# Varying an antibody Fv against a bacterial DUF4926 protein

The target was a bacterial DUF4926 domain-containing protein, and the sequence used may represent just one domain of it.

Target sequence: MITELDRVVLTHDLAEYNLKVGDIGTVVLVHQEGLGYEVEFMTLTGQTITIISLFSSQIRAIGNREIAQARVLS

The binder was an antibody Fv, made of heavy and light variable domains.

Starting design: VH: EVQLVQSGAEVKKPGASVKVSCKASGYTFTDYWIHWVRQAPGQGLEWIGGIPAKKDHKIYRRKFQGRVTMTADTSTSTVYMELSSLRSEDTAVYYCARYFLGEYDYWGQGTLVTVSS VL: DVQVTQSPSSLSASVGDRVTITCRSSQSADLEPGFSALSWYLHKPGKAPQLLIYEASKRASGVPDRFSGSGSGTDFTLTISSLQPEDFATYYCMQDEANIATFGQGTKVEIK

Here is the predicted structure of the unmutated complex.
Amino acid sequence: MITELDRVVLTHDLAEYNLKVGDIGTVVLVHQEGLGYEVEFMTLTGQTITIISLFSSQIRAIGNREIAQARVLS
Amino acid sequence: EVQLVQSGAEVKKPGASVKVSCKASGYTFTDYWIHWVRQAPGQGLEWIGGIPAKKDHKIYRRKFQGRVTMTADTSTSTVYMELSSLRSEDTAVYYCARYFLGEYDYWGQGTLVTVSS
Amino acid sequence: DVQVTQSPSSLSASVGDRVTITCRSSQSADLEPGFSALSWYLHKPGKAPQLLIYEASKRASGVPDRFSGSGSGTDFTLTISSLQPEDFATYYCMQDEANIATFGQGTKVEIK
């Protein structure tokens, strides 16, 4: 269901990266048919913040009625 | 068969740099991170940092920031860790390990780095 | 910063003994109920570390049944049900937080 280049949404805060529930990332690799993912998080101007190995439970697919919001990194 | 083969032991003087290699085989190199972990004599395991093989993005433990550089060469399936401004406290066995979703499933054989005057 | 403390730091035991090692973290390792990013490693001098337990309770491939892991939140346990001669080693727990690894200080299991 989730594939490479899909947008995904964090379902848990990642305080060590200053990332929060609702932040959007891009899948850059799918592990073992969806057990986990490598997810890239970028600023809206395209600067990579980090790439993180996440379990499937730590992300979800974007919803078809969701709109992105700008959150300022602290 | 997954293998991580590291470069040989090194003896260095304080203030020098060391570059340890870790050549991966038996799996798709670009699908995984390589992390580096060391053990000083009489001490436990200490995480240094990691690098994904696919992208030029690194994560380092804060205490090593500014002294460590990790690089990956996808053409040779090799990761390098360079540690500069060596001190006697950096004497340790340095391991590379394949990181997969919260654990290290394969480890290199270790590289002894000795820093002495 | 996450801090991980093992107890005891060392122990002496005989072949056949039941050995219990605990691991306590300053921060929960749970990713969701019943699912924790906590692993255990065996390390012998001159050898690379070896993965024993991942996700708190799952045995890695080839690891004997006498090794088991349990726990959740901040408290985890590795149990060796009947110690064998090859089990004298140092054991480490490790908590992962999104590619950031924190090891416990280690527990040395010595022959009595």
């Amino acid at each position: 269901m989730i594939t490479e280049l899909d947008r995904v949404v964090l379902t848990h805060d990642l305080a060590e990266y200053n990332l929060k529930v609702g932040d959007i990332g891009t899948v850059v690799l799918v592990h073992q048919e969806g057990l986990g993912y490598e997810v890239e998080f970028m600023t809206l101007t395209g600067q990579t913040i980090t790439i993180i190995s996440l379990f499937s439970s730590q992300i979800r697919a974007i919803g078809n009625r969701e709109i992105a919001q700008a959150r300022v990194l602290s | 068969e997954v293998q991580l083969v590291q470069s040989g032991a090194e003896v260095k003087k304080p203030g020098a740099s060391v570059k340890v290699s870790c050549k991966a085989s038996g799996y798709t190199f670009t699908d995984y991170w390589i992390h580096w972990v060391r053990q000083a004599p009489g001490q436990g395991l200490e995480w240094i940092g990691g690098i994904p093989a696919k992208k030029d993005h690194k994560i380092y433990r804060r205490k090593f920031q500014g002294r460590v550089t990790m690089t990956a060469d996808t053409s040779t399936s090799t990761v390098y860790m360079e540690l500069s401004s060596l001190r006697s406290e950096d004497t340790a066995v340095y391991y590379c390990a394949r990181y997969f979703l919260g654990e290290y499933d394969y480890w290199g054989q270790g590289t002894l780095v000795t820093v002495s005057s | 910063d996450v801090q991980v403390t093992q107890s005891p730091s060392s122990l002496s035991a005989s072949v056949g003994d039941r050995v219990t090692i605990t691991c306590r973290s300053s921060q929960s390792a749970d990713l969701e109920p019943g699912f924790s990013a906590l692993s255990w490693y065996l390390h012998k001098p001159g050898k690379a570390p070896q993965l024993l337990i991942y996700e708190a309770s799952k045995r890695a491939s080839g690891v004997p049944d006498r090794f088991s892991g349990s726990g959740s939140g901040t408290d985890f346990t590795l149990t060796i049900s009947s110690l064998q001669p090859e089990d004298f080693a140092t054991y480490y727990c490790m908590q992962d937080e999104a590619n950031i690894a924190t090891f416990g200080q280690g527990t040395k299991v010595e022959i009595k």

The site lay mostly on the target's strands, including residues from Val28 to Glu40 and from Ile49 to Phe55. Loop residues such as Glu4 and Tyr17 also belonged to it, as did the helical Ser57 and Gln58.

Numbering runs sequentially along each chain, and binder residues are marked heavy or light. Each mutant was made from, and compared with, the working design, meaning the best one up to that point. Every structure and outcome here was computed, and none came from a measurement.

## 1. Heavy D31F

Heavy Asp31, in CDR-H1, rested against target Leu29. With phenylalanine in its place, the mutant scored far below the starting design, so aspartate stayed.

The mutant could not be placed on the target with confidence, leaving no new contacts to interpret. A large, wholly nonpolar ring may have been hard to accommodate here, but the cause remained uncertain.

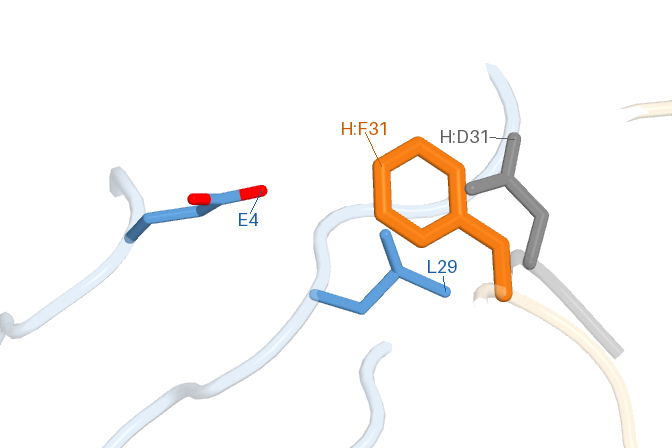
Heavy D31F is laid onto the starting design's pose, with the old side chain gray, the new one orange, and target Glu4 and Leu29 blue. The close-ups each come from a single predicted structure, whose polar contacts are dashed; the text counts only contacts that most of the models share.

## 2. Heavy H57Y

Heavy His57, in CDR-H2, lay against target Thr50 and Ile51, hydrogen bonding to Thr50 and to the backbone of Ile51. Changing it to tyrosine left the modelled interaction about the same, and histidine was retained.

Tyrosine kept the packing and the Thr50 bond but lost the backbone bond. Elsewhere, heavy Trp33 gained contact with target Ile51, and heavy Lys54 formed a salt bridge with target Glu4. These gains may have balanced the loss.

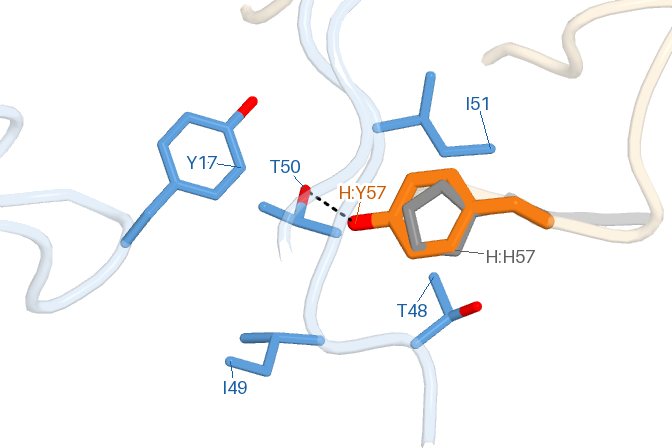
Heavy H57Y is shown with target Tyr17 and Thr48 through Ile51.

## 3. Light F35L

Light Phe35, in CDR-L1, leaned on target Phe55. Its replacement by leucine was predicted to strengthen binding, and this mutant became the working design.

Leucine still touched target Phe55. In addition, heavy Trp33 met target Ile51, heavy Leu101 met target Ser53, and light Glu32 hydrogen bonded to target Ser57. The smaller hydrophobic side chain may have let neighboring loops settle more closely while still covering the target's ring.

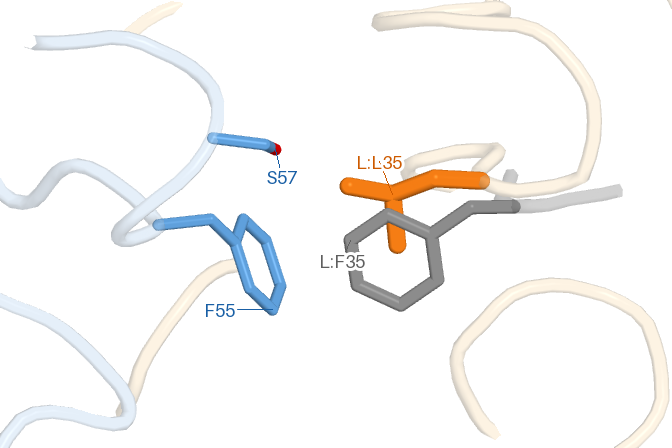
Light F35L appears beside target Phe55 and Ser57.

## 4. Light N99S

Light Asn99, in CDR-L3, touched target Ile52 and hydrogen bonded to both the backbone and side chain of target Ser53. With serine there, the modelled interaction got weaker, and the mutation was dropped.

Serine only grazed target Tyr17, Ile52 and Ser53. Heavy Ile59 gained contact with target Tyr17, but heavy Lys54 and Lys55 lost contacts with target Val28, and heavy His57 lost its bond to the target's Ile51 backbone. Serine was probably too short to replace an amide that can donate and accept hydrogen bonds through separate atoms.

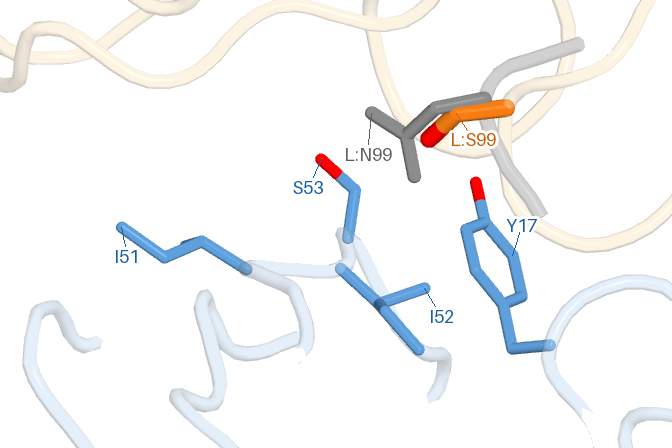
Light N99S is drawn with target Tyr17, Ile51, Ile52 and Ser53.

## 5. Heavy H57L

Leucine replaced heavy His57, which had both packed against and hydrogen bonded to target Thr50 and Ile51. The mutant scored below the working design and was set aside.

Leucine touched target Thr48, Thr50 and Ile51 but made neither hydrogen bond. Heavy Ile59 picked up target Tyr17, while heavy Lys55 lost target Val28. A branched aliphatic group seemed a poor substitute along this strand for a flat ring carrying polar atoms.

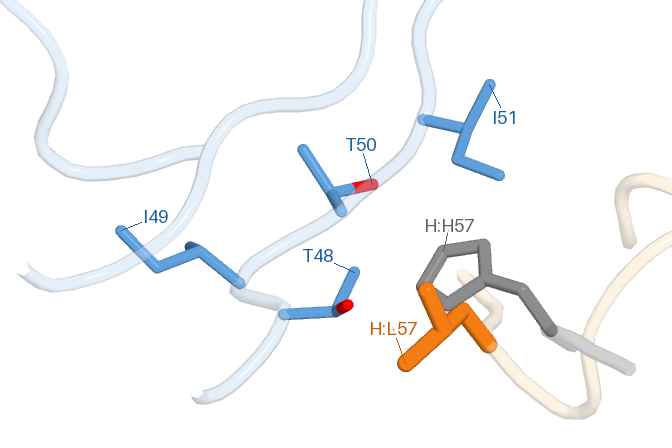
Heavy H57L is shown against target Thr48, Ile49, Thr50 and Ile51.

## 6. Heavy W33V

Heavy Trp33, in CDR-H1, hydrogen bonded to target Glu38 and rested on target Ile51. Valine at this position was predicted to weaken binding, so tryptophan stayed.

Valine scarcely reached target Glu38 and Ser53. Heavy His57 also lost its hydrogen bonds to the target, and light Asn99 lost its bond to the side chain of target Ser53. The indole offered a broad surface and an NH donor suited to a carboxylate, and it probably helped hold the surrounding contacts in position too.

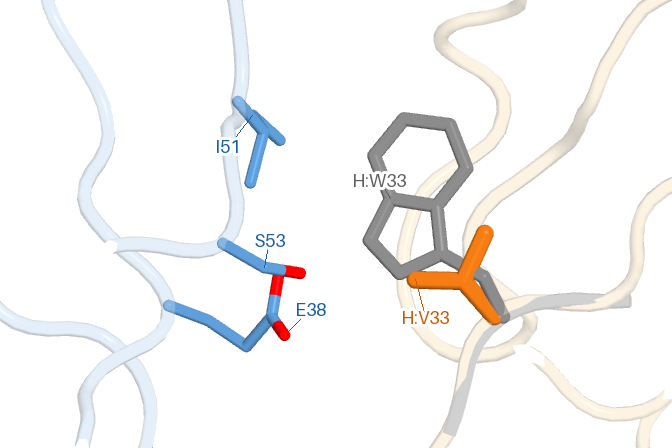
Heavy W33V appears with target Glu38, Ile51 and Ser53.

## 7. Light L31I

Light Leu31, in CDR-L1, contacted target Phe55, and its backbone hydrogen bonded to target His12. The isoleucine mutant scored above the working design, and the mutation was carried forward alongside light F35L.

Isoleucine lay against both Phe55 and Gln58 of the target. The His12 bond disappeared, as did packing between light Glu55 and target Phe55. Moving the side chain's branch nearer the backbone may have improved the fit, although the contacts alone did not clearly explain the gain.

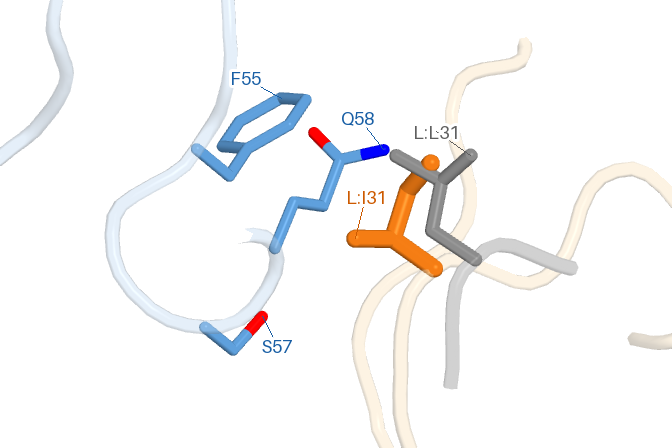
Light L31I is drawn beside target Phe55, Ser57 and Gln58.

## 8. Light E55S

Light Glu55, in CDR-L2, now only brushed target Phe55. Substituting serine made little difference to predicted binding, and the working design was unchanged.

Serine had no persistent contact with the target. The glutamate had apparently contributed little, so its length and charge could be removed at no clear cost.

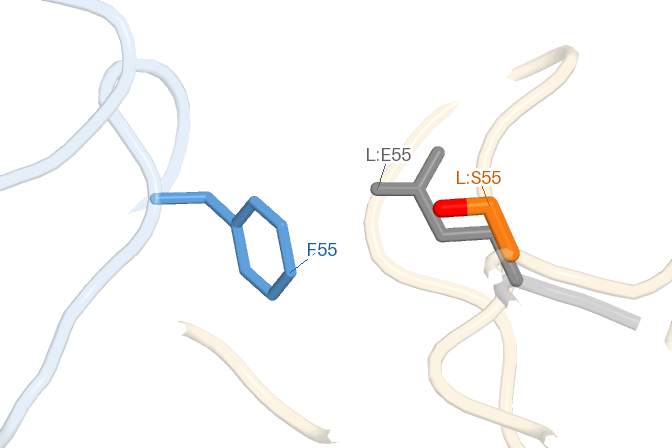
Light E55S is shown with target Phe55.

## 9. Heavy P52F

Heavy Pro52, in CDR-H2, made no lasting contact with the target. When it became phenylalanine, the modelled interaction got stronger, and the mutation joined the two light-chain changes in the working design.

The new ring reached target Glu38 and Ile51, although heavy Lys55 lost its contact with target Val28. Phenylalanine probably filled space that proline had left open, adding buried surface on residues already engaged by heavy Trp33. Removing proline's backbone constraint may also have mattered.

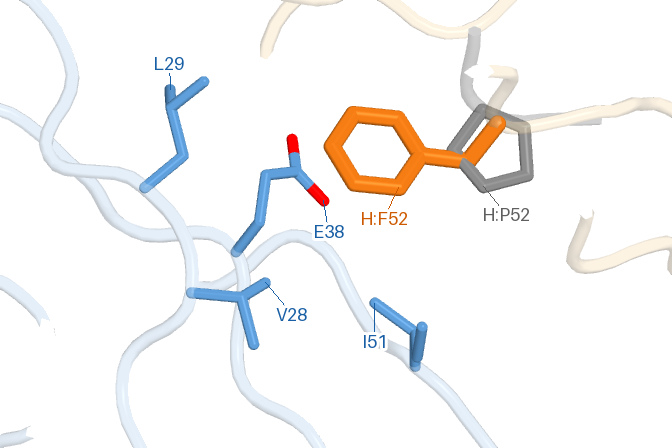
Heavy P52F appears among target Val28, Leu29, Glu38 and Ile51.

## 10. Light E32S

Light Glu32, in CDR-L1, sat against target Ser57 and hydrogen bonded to it. The serine mutant scored about level with the working design and was not adopted.

Serine preserved the hydrogen bond while giving up the packing. This suggested that a small polar partner was enough for target Ser57, with no need for a negative charge.

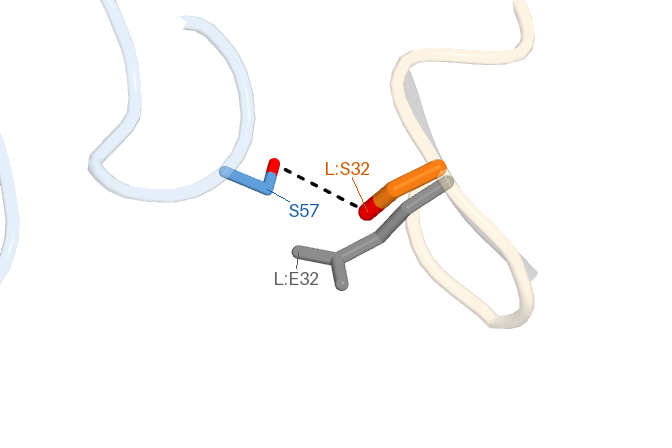
Light E32S is drawn next to target Ser57.

## 11. Heavy H57W

Heavy His57, still packed and hydrogen bonded against target Thr50 and Ile51, was changed to tryptophan. Predicted binding stayed much the same, so histidine remained.

The indole spread across target Thr48, Ile49, Thr50 and Ile51 without either hydrogen bond, and light Ile100 lost contact with target Tyr17. Broad aromatic packing may have compensated for the missing bonds in a way that the smaller leucine could not.

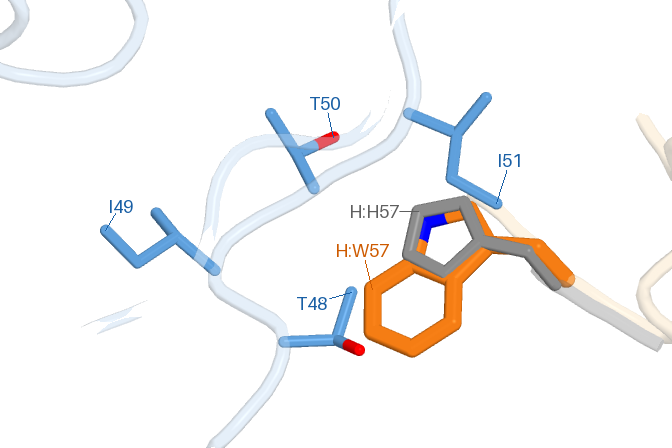
Heavy H57W is shown along target Thr48 through Ile51.

## 12. Heavy K54M

Heavy Lys54, in CDR-H2, formed a salt bridge with target Glu4 and a hydrogen bond to the backbone of target Val28. With methionine instead, the modelled interaction was essentially unchanged, and lysine was kept.

Methionine lost both interactions and made only glancing contact with target Val28 and Leu29. The lysine's polar contacts may have been worth little overall, since charged groups must give up favorable interactions with water to form them.

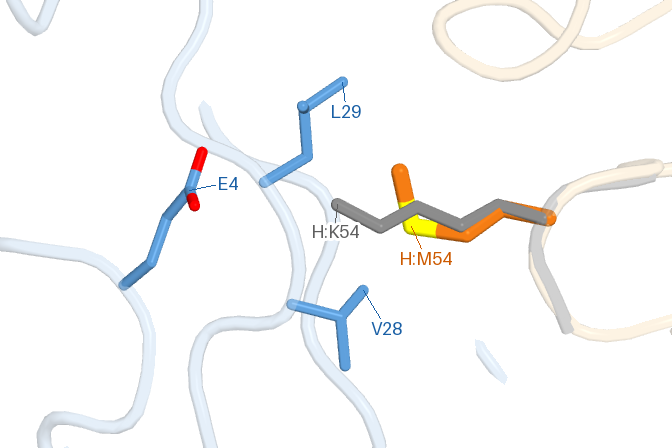
Heavy K54M appears with target Glu4, Val28 and Leu29.

## 13. Heavy H57Y

Tyrosine again replaced heavy His57, the packing and hydrogen-bonding partner of target Thr50 and Ile51, this time with light F35L, light L31I and heavy P52F present. The mutant scored on a par with the working design and was not carried forward.

Tyrosine touched target Thr48, Thr50 and Ile51, and its hydrogen bond now went to the backbone of target Ile49. Similar outcomes with different bonding patterns suggested that an aromatic ring here mattered more than any particular hydrogen bond.

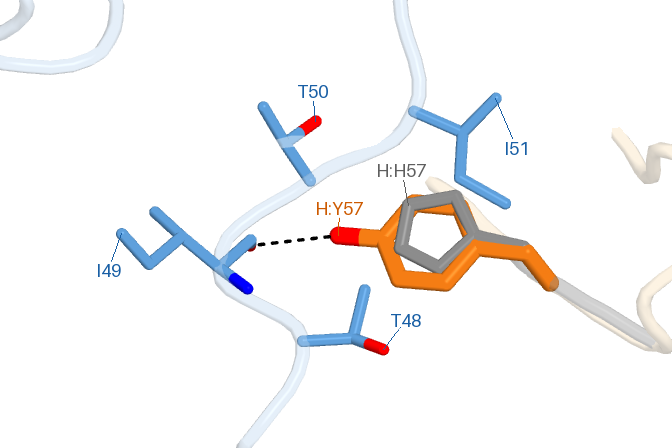
Heavy H57Y is drawn with target Thr48, Ile49, Thr50 and Ile51.

## 14. Heavy I59H

Heavy Ile59, in CDR-H2, had only faint contact with target Tyr17 and Thr50. Histidine was predicted neither to strengthen nor to weaken binding appreciably, and isoleucine stayed.

Histidine lay against target Tyr17 and hydrogen bonded to it. However, light Ala98 lost its packing on that tyrosine, and heavy His57 lost its bond to target Thr50. The new contacts appeared to have been traded for existing ones.

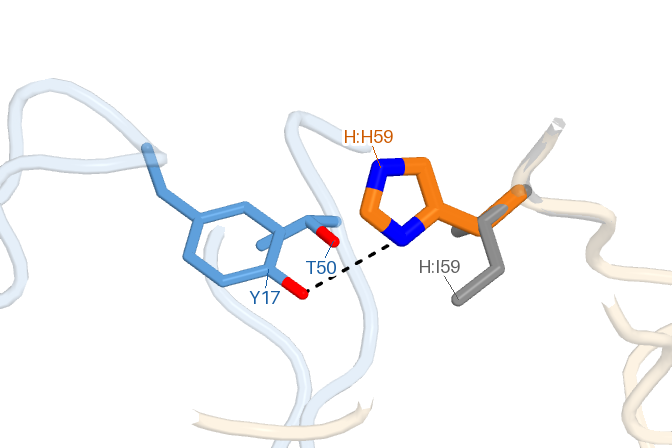
Heavy I59H is shown beside target Tyr17 and Thr50.

## 15. Heavy D31H

Heavy Asp31, still resting on target Leu29, was changed to histidine. The modelled interaction held about steady, and the working design kept aspartate.

Histidine maintained the Leu29 contact, while light Ile100 lost its contact with target Tyr17. The position therefore seemed neither to require a negative charge nor to exclude rings. Phenylalanine's greater size or lack of polarity could explain its different outcome, though it had been tested in an earlier background.

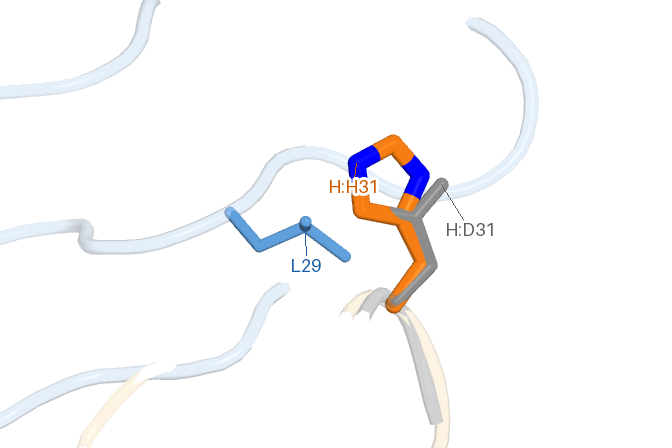
Heavy D31H appears next to target Leu29.

## The final design and what the target wants

The best design carried light F35L, light L31I and heavy P52F. It scored far above the start, and its interface was predicted with confidence.

Final design: VH: EVQLVQSGAEVKKPGASVKVSCKASGYTFTDYWIHWVRQAPGQGLEWIGGIFAKKDHKIYRRKFQGRVTMTADTSTSTVYMELSSLRSEDTAVYYCARYFLGEYDYWGQGTLVTVSS VL: DVQVTQSPSSLSASVGDRVTITCRSSQSADIEPGLSALSWYLHKPGKAPQLLIYEASKRASGVPDRFSGSGSGTDFTLTISSLQPEDFATYYCMQDEANIATFGQGTKVEIK

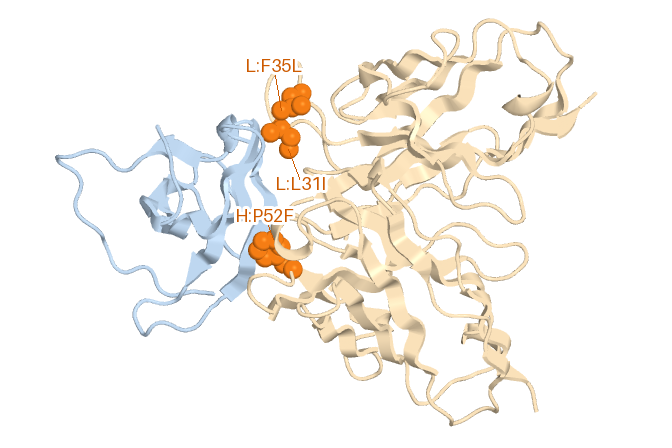
The whole final complex is shown with the target pale blue, the binder pale orange, and side chains that differ from the start as orange spheres.

The predictions favored aromatic side chains around target Glu38, Thr50 and Ile51: tryptophan at heavy 33, phenylalanine at heavy 52, and histidine, tyrosine or tryptophan at heavy 57. At target Ser53 they favored the hydrogen-bonding amide of light Asn99. Around target Phe55 they preferred aliphatic groups of a particular shape, isoleucine at light 31 and leucine at light 35.

Other contacts were present but never tested by mutation. Heavy Lys55 paired with target Glu40, heavy Phe100 and Leu101 covered the surface around target Leu35, and light Ala98 and Ile100 engaged target Tyr17. Heavy 54 and 59 and light 32 and 55 tolerated the substitutions tried, so a hydrogen bond or salt bridge gained or lost was not by itself a reliable guide.

The predictions argued against phenylalanine at heavy 31, leucine at heavy 57, and shrinking heavy Trp33 or light Asn99 until they barely reached their partners. Overall, they favored keeping those polar anchors on the target's strands and fitting hydrophobic side chains closely around them.